# Reading a binding site: a rhodanese domain and an antibody

An arginine stands out on this target: it lies on a helix, among acidic neighbours, and an antibody must satisfy its positive charge while fitting around its long side chain. The target is a rhodanese domain-containing protein from Neocallimastigaceae, possibly one domain of a longer chain. The binder is an antibody Fv, a heavy-chain and a light-chain variable domain. Residues are counted sequentially along each chain as shown.

Target: MGNLISGISNDDRISCEEYNEILKSNKPHVLIDVRPKGAFQAGALENAINIPKADLVDNVERIQDLLKKKAEEVNENEVPLYLICRSGITSSLSIPILKKQGIISKDVKGGLLEWKSKINPQFPI

Starting design: VH: EVKLQESGPSLVKPSQTLSLTCSVTGDSVTSGAWSWIRQFPGNRLEYMGFVYHDGETYYNPSLKSRISITRDTSKNQYYLDLNSVTTEDTAVYYCANRRSDYWGQGTTVTVSS VL: DIELTQSPATLSVTPGNSVSISCRASQSLLRINGLSQLFWYQQKSHESPRLLIKYASTLESGIPSRFSGSGSGTDFTLSINSVETEDLAVYFCQQSVDINRTFGGGTKLEIK

The predicted pose of the binder on its target:
């Protein structure tokens, strides 16, 4: 029996395959990489913005502004926010942190490790 | 305990650049977010901008062509540069953390010829 | 910009009486978590501002319980029950629902 992290459901997470389809379809969104700065600098998805989990609360208004500007670029009322980390643990823990601040997000299940395994074997991680 | 302290000149001539330093102790400028706020004669307060953990900035649109906020992580300081000042930039300048529960004591800057 | 309109601009009160200060926002400050991003500050003469109230109604640690905040969305009130002489100050509301944070114009509380 697995001990699930409180407040996380399957609706809060997307697979690497689903996220790859979002990229291939050029669907508008914001991607935040919640890893520490050093891990991000060593290799990250091109479209990701680095905001470590520990800094998320201090960046809430910035995150909302990024979402607003992306939505305005594509003439939509809103765009989704996706989170990613190395293995999916830190990003899953970040979902309820942002929700407590009034920001809805989903994470990429399995993180960059699964991204390298299933999507891009050349990914530098 | 987090402490912030402003330093810099108290008198600046019109058209010059106002440069201020905020020294931070008890926390790191590489974590969280850090702001400059000014208070005009007559009490009006204005957020000028922020610098974030990654060095990215946000500037008040009213100032964006004139303002620069930077930091020196080795000194644990962050800075305000405000270009092309006029007498309307006369104010008390505060540094504060993003939550604005820690403020410096403020430094008065007068812009006068 | 989100405008915050405070009223009155000046209040005069006898110690022991209660006062209310109004802050009205030009648009909703409410996030989907049900919290209004409205904050109250006190500034005494020759001091920097001091945070009093978070999220419209949550008292900051160390602030006397005679201070309270109420309201949601666009209309907010700071209340001071049984005003003391040390409460002589200017009071500001401030919003952070937008990255371009703004302050109200301030309300000066004078003690008779």
């Amino acid at each position: 029996m697995g001990n699930l992290i409180s407040g996380i459901s399957n609706d809060d997470r997307i697979s690497c395959e689903e996220y790859n389809e979002i990229l291939k379809s050029n669907k508008p969104h914001v991607l935040i990489d919640v890893r520490p700065k050093g891990a991000f600098q060593a290799g990250a998805l091109e479209n990701a913005i680095n905001i470590p989990k520990a800094d998320l609360v201090d960046n809430v208004e910035r995150i909302q502004d990024l979402l607003k500007k992306k939505a305005e670029e594509v003439n939509e009322n809103e765009v989704p926010l996706y989170l990613i980390c190395r293995s999916g643990i830190t990003s899953s823990l970040s979902i309820p942190i942002l929700k407590k601040q009034g920001i809805i997000s989903k994470d990429v299940k399995g993180g960059l490790l699964e991204w390298k395994s299933k999507i891009n074997p050349q990914f530098p991680i | 305990e987090v402490k912030l302290q402003e330093s810099g000149p108290s008198l600046v001539k019109p058209s010059q650049t106002l440069s201020l330093t905020c020294s931070v102790t008890g926390d790191s400028v590489t974590s969280g977010a850090w702001s400059w706020i000014r208070q005009f004669p007559g009490n009006r307060l204005e957020y000028m901008g922020f610098v974030y953990h990654d060095g990215e900035t946000y500037y008040n649109p009213s100032l964006k062509s004139r303002i620069s906020i930077t930091r020196d992580t080795s000194k644990n300081q962050y800075y305000l540069d405000l270009n092309s000042v006029t007498t309307e930039d006369t104010a008390v300048y505060y540094c504060a953390n993003r939550r604005s529960d820690y403020w410096g004591q403020g430094t008065t800057v007068t812009v006068s010829s | 910009d989100i405008e915050l309109t405070q009223s009155p601009a000046t209040l005069s009160v006898t110690p022991g009486n209660s006062v209310s200060i109004s802050c009205r926002a030009s648009q909703s400050l409410l996030r989907i978590n049900g919290l209004s991003q409205l904050f109250w500050y006190q500034q005494k003469s020759h001091e920097s501002p001091r945070l009093l109230i978070k999220y419209a109604s949550t008292l900051e640690s160390g602030i006397p319980s005679r201070f309270s905040g109420s309201g949601s969305g666009t209309d907010f009130t700071l209340s001071i029950n049984s005003v003391e002489t040390e409460d002589l100050a200017v009071y500001f509301c401030q919003q952070s629902v937008d990255i371009n944070r703004t302050f109200g114009g301030g309300t000066k509380l004078e003690i008779k």

That arginine is target Arg62. Heavy-chain Asp54 forms a salt bridge with it, while heavy-chain Tyr52 and Glu56 and light-chain Ile99 pack against it. Nearby, heavy-chain Arg98 and light-chain Arg101 both pair with target Glu61. Light-chain Arg31, Ile32 and Asn33 cover the loop around target Gly102.

Structures and outcomes alike are computed: a model's prediction of the complex, not a laboratory assay, decides each one.

## 1. Light-chain p.Ile99Tyr and p.Asn100Ser

Problem: Light-chain Ile99, in CDR-L3, packs on target Glu61, Arg62 and Asp65. Its neighbour Asn100 has no steady target contact. Do these two edits undermine what the working design already does well?

Solution: Yes, the prediction is that they undermine it badly, and the working design stays. The mutant has no reliable predicted placement, so new contacts cannot be read. Tyrosine's larger, partly polar side chain may fit poorly where isoleucine packs, though the edits are tested together.

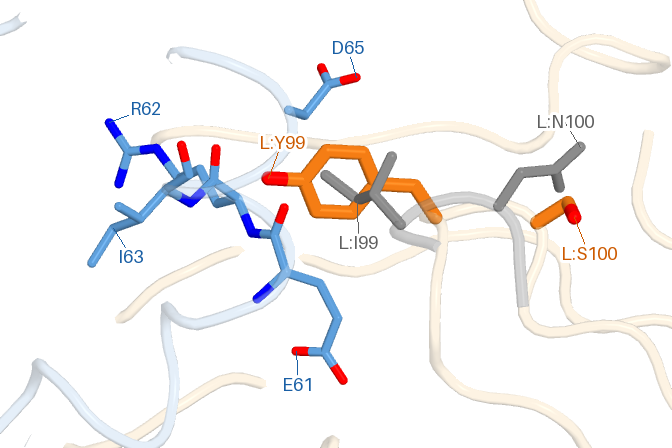
Light-chain p.Ile99Tyr and p.Asn100Ser laid onto the earlier design's pose, with the old side chains gray, the new ones orange and target Glu61, Arg62, Ile63 and Asp65 blue. Dashes in these pictures mark polar contacts in a single prediction; a bond that most other predictions lack is treated as absent in the text.

## 2. Heavy-chain p.Arg98Asn with light-chain p.Arg101Asp

Problem: Heavy-chain Arg98, in CDR-H3, hydrogen-bonds to the backbone of target Val57, packs on Asp58 and forms a salt bridge with Glu61. Light-chain Arg101, in CDR-L3, also pairs with Glu61. Would the double mutant bind less well than the working design?

Solution: Yes, far less well, by prediction; the working design is kept. The modelled interface is too uncertain to show what replaces the lost pairings. A likely contributor is light-chain Asp101, which brings negative charge towards acidic Glu61, but the two effects are not separated.

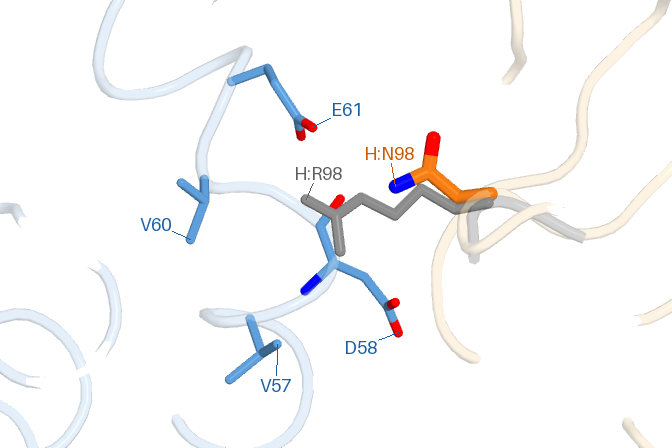
Heavy-chain p.Arg98Asn laid onto the earlier design's pose, with target Val57, Asp58, Val60 and Glu61.

## 3. Heavy-chain p.Asp54Glu and p.Glu56Ser

Problem: Both positions are in CDR-H2 and face target Arg62: Asp54 through a salt bridge, Glu56 through packing. One edit lengthens an acid; the other removes one. Which direction does predicted affinity move?

Solution: Sharply downward, so neither edit is carried forward. No trustworthy contacts emerge for the new side chains. Serine lacks the negative charge that suits Arg62, which may explain part of the loss; the longer glutamate's share is unknown.

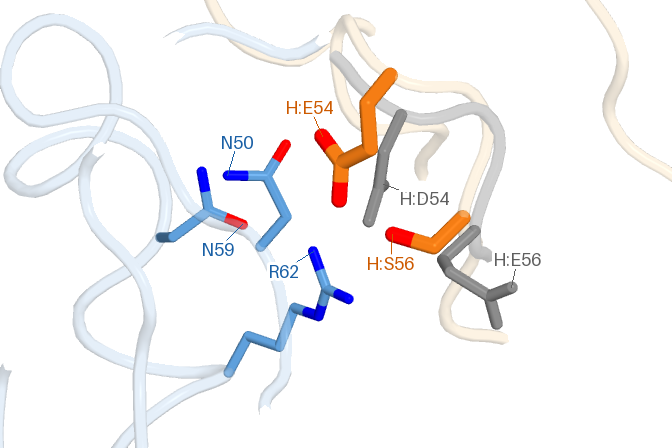
Heavy-chain p.Asp54Glu and p.Glu56Ser laid onto the earlier design's pose, with target Asn50, Asn59 and Arg62.

## 4. Heavy-chain p.Arg98Ala with light-chain p.Ile99Ala

Problem: Heavy-chain Arg98 still touches Val57, Asp58 and Glu61 of the target, and light-chain Ile99 still packs on Glu61, Arg62 and Asp65. Both are cut back to alanine. Might this mutant be expected to bind more poorly?

Solution: Yes, much poorer binding is expected, and the working design is unchanged. The prediction gives no dependable view of either alanine at the interface. At light-chain position 99, the smaller side chain probably fills less of the space isoleucine covers, but the pair cannot apportion blame.

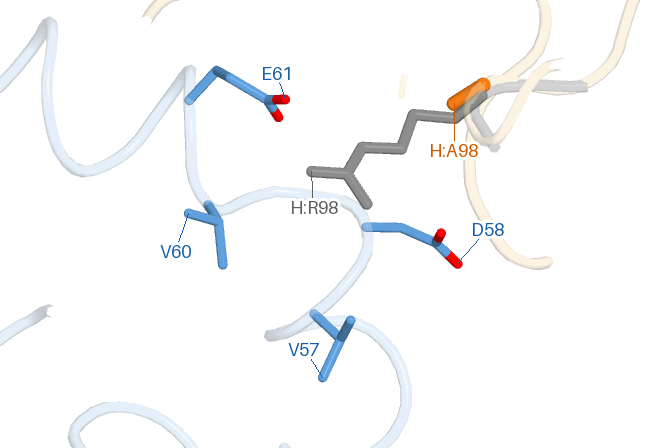
Heavy-chain p.Arg98Ala laid onto the earlier design's pose, with target Val57, Asp58, Val60 and Glu61.

## 5. Heavy-chain p.His53Gln with light-chain p.Arg31His

Problem: Heavy-chain His53, in CDR-H2, packs on target Ile51, Pro52 and Asp55. Light-chain Arg31, in CDR-L1, hydrogen-bonds to Gln64 and packs on Gly102. How do the edits affect the predicted favourability of binding?

Solution: It goes down steeply, and both original residues remain. The new contacts are left unresolved. Histidine is shorter than arginine, so light-chain position 31 may lose reach towards Gln64; whether glutamine also hurts is unclear.

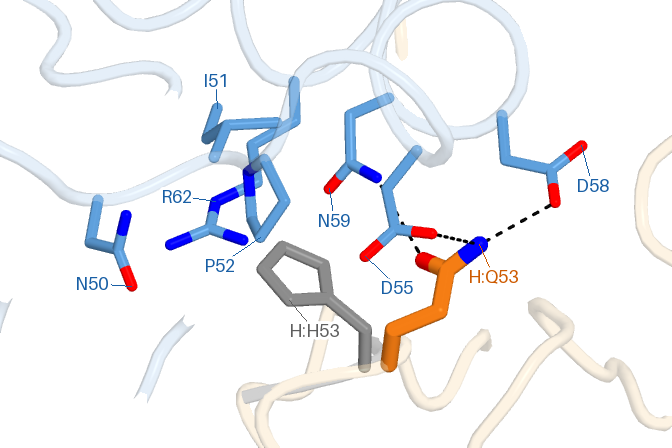
Heavy-chain p.His53Gln, with target Asn50, Ile51, Pro52, Asp55, Asp58, Asn59 and Arg62.

## 6. Heavy-chain p.His53Asn and p.Arg98Gly

Problem: His53 packs on target Ile51, Pro52 and Asp55. Arg98 holds the Val57 backbone, Asp58 and Glu61. This mutant exchanges the first for a small amide and strips the second of its side chain. Does it undermine the working design's strengths?

Solution: No, it builds on them: binding is predicted to be better, and this mutant becomes the working design. Asn53 now hydrogen-bonds to the backbone of target Asn50 and to Asn59, and packs on Asp55. Gly98 only grazes Asp58, but heavy-chain Arg99 forms a salt bridge with Asp58, and light-chain Ser96 packs on Glu61. These new polar contacts plausibly compensate for Arg98, although the edits arrive together.

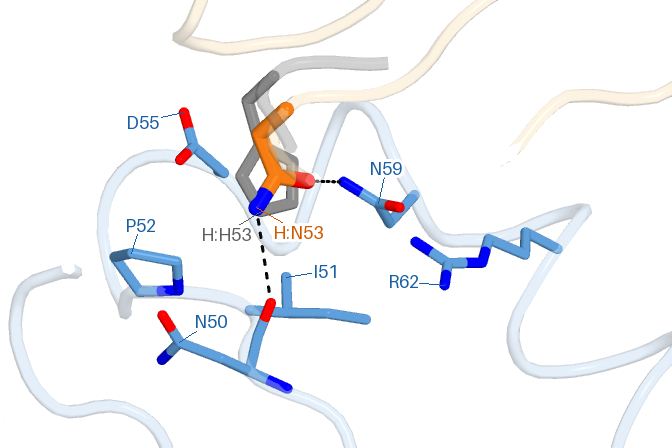
Heavy-chain p.His53Asn, with target Asn50, Ile51, Pro52, Asp55, Asn59 and Arg62.

## 7. Light-chain p.Ile99Tyr

Problem: Ile99 packs on target Glu61, Arg62 and Asp65. Here tyrosine replaces it with no companion edit. Would this mutant bind less well than the working design?

Solution: Yes, it is predicted to bind far less well, and Ile99 stays. The model offers no firm pose to inspect. Because this edit stands alone, the loss belongs to it; tyrosine's extra bulk and polar hydroxyl are the likely problem.

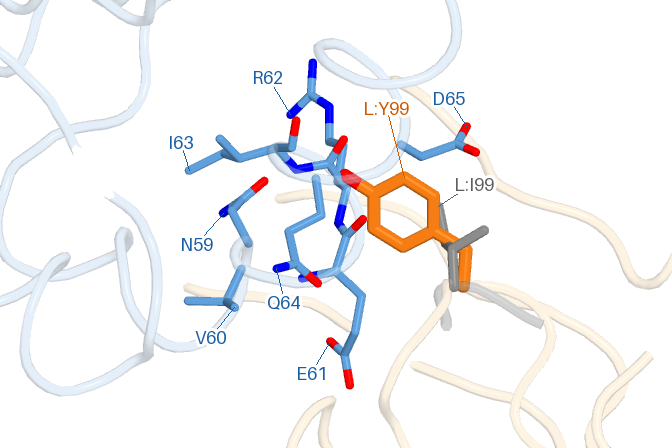
Light-chain p.Ile99Tyr laid onto the earlier design's pose, with target Asn59, Val60, Glu61, Arg62, Ile63, Gln64 and Asp65.

## 8. Heavy-chain p.Asn53His with light-chain p.Ile99Tyr

Problem: Heavy-chain Asn53 hydrogen-bonds to target Asn59 and the Asn50 backbone, and packs on Asp55. Light-chain Ile99 packs on Glu61, Arg62 and Asp65. Histidine returns at the first position while tyrosine enters the second. Which way does predicted affinity go?

Solution: Far downward; the working design keeps Asn53 and Ile99. Neither replacement has contacts that can be trusted. Tyr99 is already costly alone, so it probably accounts for at least part of the fall, and this pair cannot show what His53 adds.

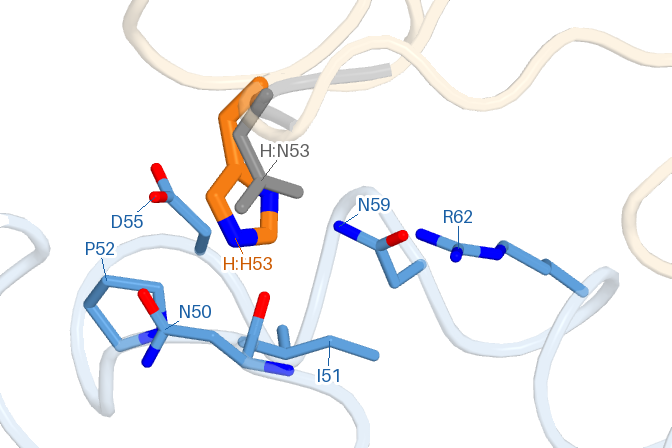
Heavy-chain p.Asn53His laid onto the earlier design's pose, with target Asn50, Ile51, Pro52, Asp55, Asn59 and Arg62.

## 9. Light-chain p.Asn33Glu

Problem: Asn33, in CDR-L1, hydrogen-bonds to the backbone of target Lys100 and packs on Gly102. Glutamate is longer and negatively charged, with lysines nearby. Might this mutant be expected to bind more poorly?

Solution: Yes, much more poorly, so Asn33 remains. The new side chain's position is not predicted with confidence. Attraction to lysine would suggest the opposite result, so charge alone does not explain it; losing the compact amide's backbone contact may matter more.

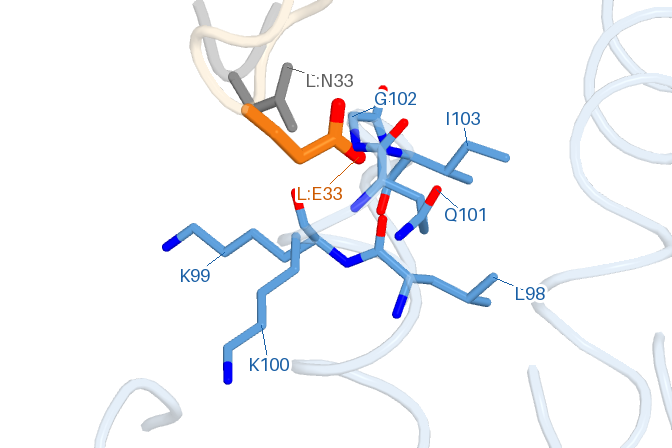
Light-chain p.Asn33Glu laid onto the earlier design's pose, with target Leu98, Lys99, Lys100, Gln101, Gly102 and Ile103.

## 10. Heavy-chain p.Ser31Ile with light-chain p.Asn33Met

Problem: Heavy-chain Ser31, in CDR-H1, makes only slight contact with target Asp55. Light-chain Asn33 makes the Lys100 backbone hydrogen bond and packs on Gly102. Both become hydrophobic. What happens to the predicted favourability of binding?

Solution: It falls heavily, and neither edit is kept. No settled interface is available for comparison. Methionine's side chain cannot replace asparagine's hydrogen bond, a plausible part of the loss, while isoleucine's separate effect is unknown.

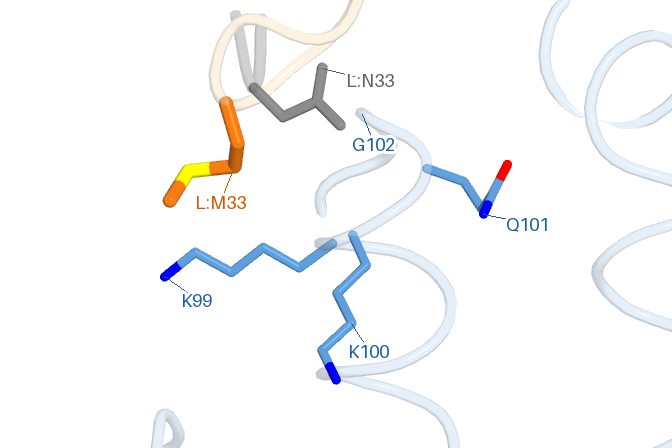
Light-chain p.Asn33Met laid onto the earlier design's pose, with target Lys99, Lys100, Gln101 and Gly102.

## 11. Heavy-chain p.Glu56Asp with light-chain p.Leu30Arg

Problem: Heavy-chain Glu56 packs on target Arg62. Light-chain Leu30, in CDR-L1, has no steady target contact. The first edit shortens an acid; the second introduces positive charge. Do they undermine the working design?

Solution: No, the prediction is that they improve on it, and both are carried forward. Asp56 still packs on Arg62 and now forms a salt bridge with it. Arg30 gains no steady contact, and Ser96 loses its packing on Glu61. The new charge pairing is a reasonable explanation, but Arg30's contribution cannot be excluded.

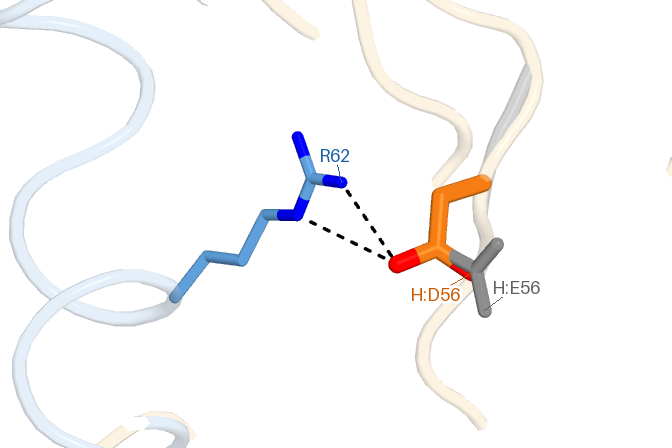
Heavy-chain p.Glu56Asp, with target Arg62.

## 12. Heavy-chain p.Gly32Tyr with light-chain p.Ile99Arg

Problem: Heavy-chain Gly32, in CDR-H1, uses its backbone to hydrogen-bond to target Asp55. Light-chain Ile99 packs on Glu61, Arg62 and Asp65. Would adding tyrosine and arginine here make binding weaker than in the working design?

Solution: Yes, much weaker by prediction, so both edits are dropped. The computed complex leaves their contacts undecided. Arginine at light-chain position 99 may be repelled by target Arg62, but Tyr32 could also contribute.

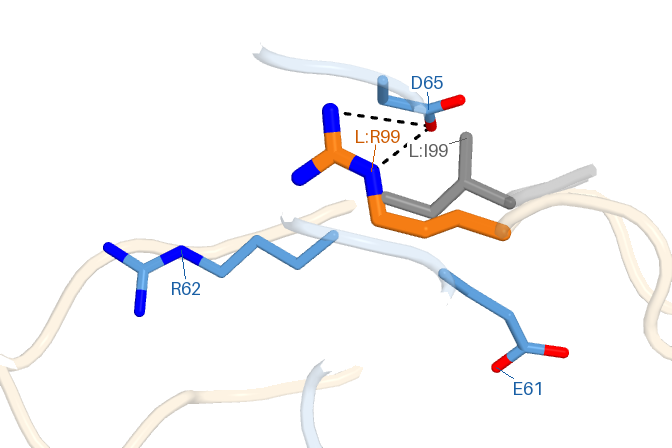
Light-chain p.Ile99Arg, with target Glu61, Arg62 and Asp65.

## 13. Heavy-chain p.Asn53Tyr with light-chain p.Asn33Ser

Problem: Heavy-chain Asn53 bonds to target Asn59 and the Asn50 backbone and packs on Asp55. Light-chain Asn33 bonds to the Lys100 backbone and packs on Gly102. One becomes a large aromatic, the other a small alcohol. Where does predicted affinity move?

Solution: Steeply down, leaving both asparagines in place. There is no reliable new arrangement to describe. Tyrosine may be too bulky for the space asparagine occupies; serine's part in the loss is not isolated.

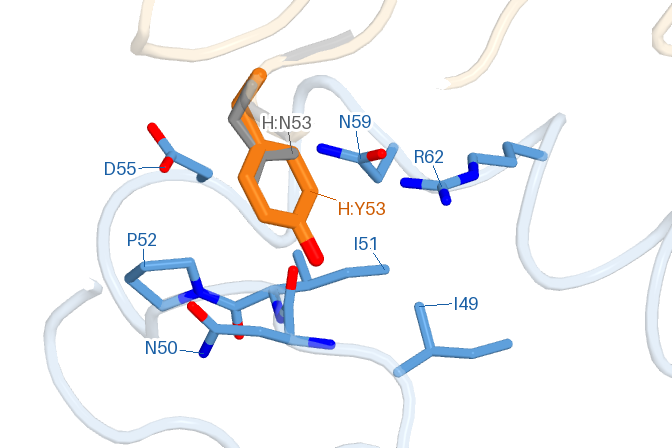
Heavy-chain p.Asn53Tyr laid onto the earlier design's pose, with target Ile49, Asn50, Ile51, Pro52, Asp55, Asn59 and Arg62.

## 14. Heavy-chain p.Asn53His

Problem: Asn53 has hydrogen bonds to target Asn59 and the Asn50 backbone, plus packing on Asp55. This mutant restores histidine there and changes nothing else. Might it be expected to bind more poorly?

Solution: Yes, far poorer binding is expected, and Asn53 stays. Histidine's contacts remain unclear. The single edit shows that, with Gly98 present, the predictions prefer asparagine; its smaller amide probably suits this polar patch better.

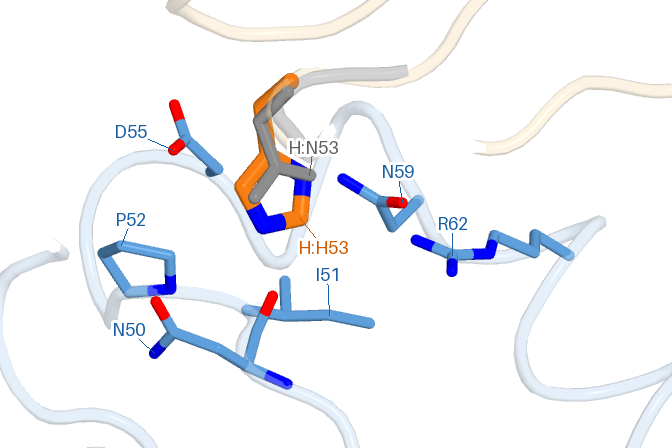
Heavy-chain p.Asn53His laid onto the earlier design's pose, with target Asn50, Ile51, Pro52, Asp55, Asn59 and Arg62.

## 15. Light-chain p.Tyr55Val and p.Ile99Gly

Problem: Tyr55, in CDR-L2, lightly touches target Gln101. Ile99 packs on Glu61, Arg62 and Asp65. The edits shrink one side chain and remove the other. How is the predicted favourability of binding affected?

Solution: It drops by a large margin, and the working design is retained. The model cannot place this interface with assurance. Glycine has no side chain to supply isoleucine's packing, a likely source of loss, though Val55 is not tested separately.

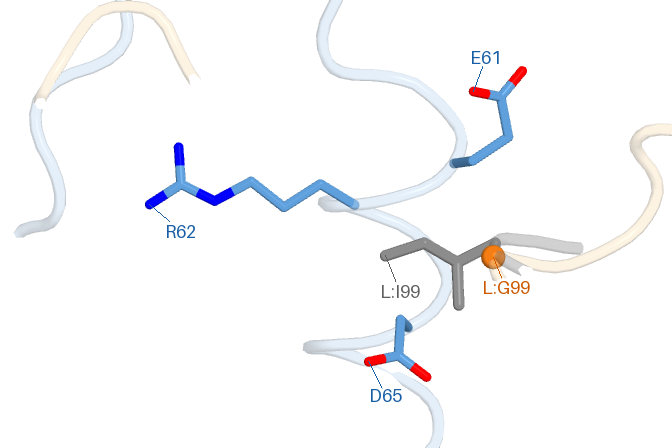
Light-chain p.Ile99Gly laid onto the earlier design's pose, with target Glu61, Arg62 and Asp65.

## 16. Light-chain p.Ile99Arg

Problem: Ile99 packs on target Glu61, Arg62 and Asp65. Arginine, now tested alone, could pair with the acids but also meets Arg62. Does it undermine the working design?

Solution: Yes, severely, according to the prediction, so Ile99 remains. Arg99 does form a salt bridge with Asp65 and packs on Glu61 and Arg62, but its positive charge sits close to Arg62. That repulsion probably outweighs the gain. Elsewhere, Asn53 exchanges its Asn50 backbone bond for one to Asp55, so the disturbance extends beyond the edited position.

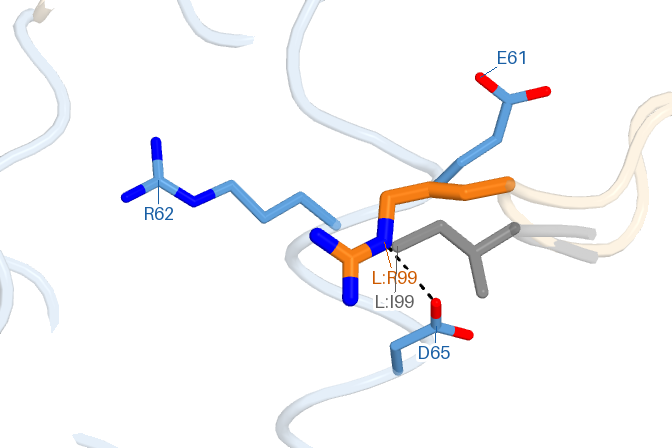
Light-chain p.Ile99Arg, with target Glu61, Arg62 and Asp65.

## 17. Light-chain p.Tyr55Glu

Problem: Tyr55 only brushes target Gln101. Glutamate replaces its aromatic ring with a smaller, negatively charged side chain. Would this mutant bind less well than the working design?

Solution: No, it is predicted to bind better, and it becomes the working design. Glu55 makes the same slight contact with Gln101, so the listed contacts do not explain the gain.

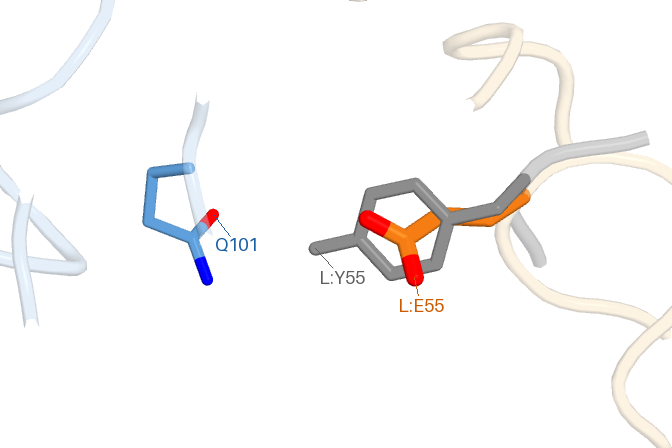
Light-chain p.Tyr55Glu, with target Gln101.

## The best design and what the target wants

The overall best design is the p.Tyr55Glu mutant, which also carries heavy-chain Asn53, Asp56 and Gly98 and light-chain Arg30. It is predicted to bind far better than the starting design.

Final design: VH: EVKLQESGPSLVKPSQTLSLTCSVTGDSVTSGAWSWIRQFPGNRLEYMGFVYNDGDTYYNPSLKSRISITRDTSKNQYYLDLNSVTTEDTAVYYCANGRSDYWGQGTTVTVSS VL: DIELTQSPATLSVTPGNSVSISCRASQSLRRINGLSQLFWYQQKSHESPRLLIKEASTLESGIPSRFSGSGSGTDFTLSINSVETEDLAVYFCQQSVDINRTFGGGTKLEIK

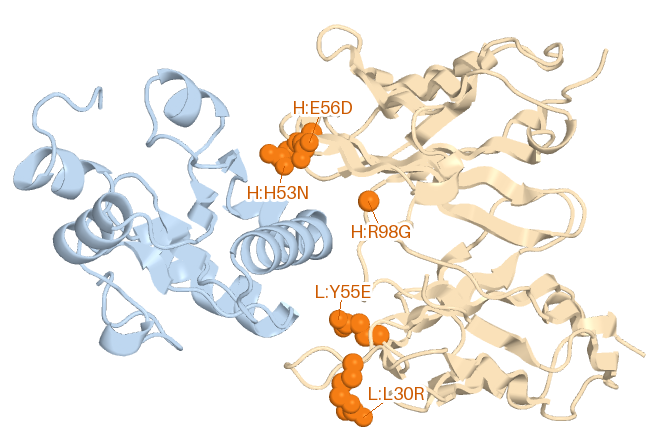
The whole final complex, with the target pale blue, the binder pale orange and the side chains that differ from the start shown as orange spheres.

The predictions favor acidic side chains opposite target Arg62. Heavy-chain Asp54 and Asp56 both form salt bridges there in the final model. Replacing Glu56 with serine accompanies a large loss, but Asp54 changes in the same mutant, so that warning is shared.

Light-chain position 99 favors isoleucine, a compact hydrophobic residue. Tyrosine and arginine each fail alone; alanine and glycine fail only in pairs. The safest reading is to avoid extra bulk or positive charge there, and to be wary of removing the packing.

Heavy-chain position 53 favors asparagine, which reaches target Asn50, Asp55 and Asn59. Histidine is clearly worse once Gly98 is present; glutamine and tyrosine fail alongside other edits. Gly98 is tolerated in the best design, but its own benefit remains untested.

Light-chain position 33 favors asparagine, which contacts Lys100 and Gly102. Glutamate fails alone, while methionine and serine fail in company. Light-chain Arg101 keeps its salt bridge with Glu61, where an acid looks risky. At light-chain position 55, glutamate is favored over tyrosine, for reasons the contacts leave open.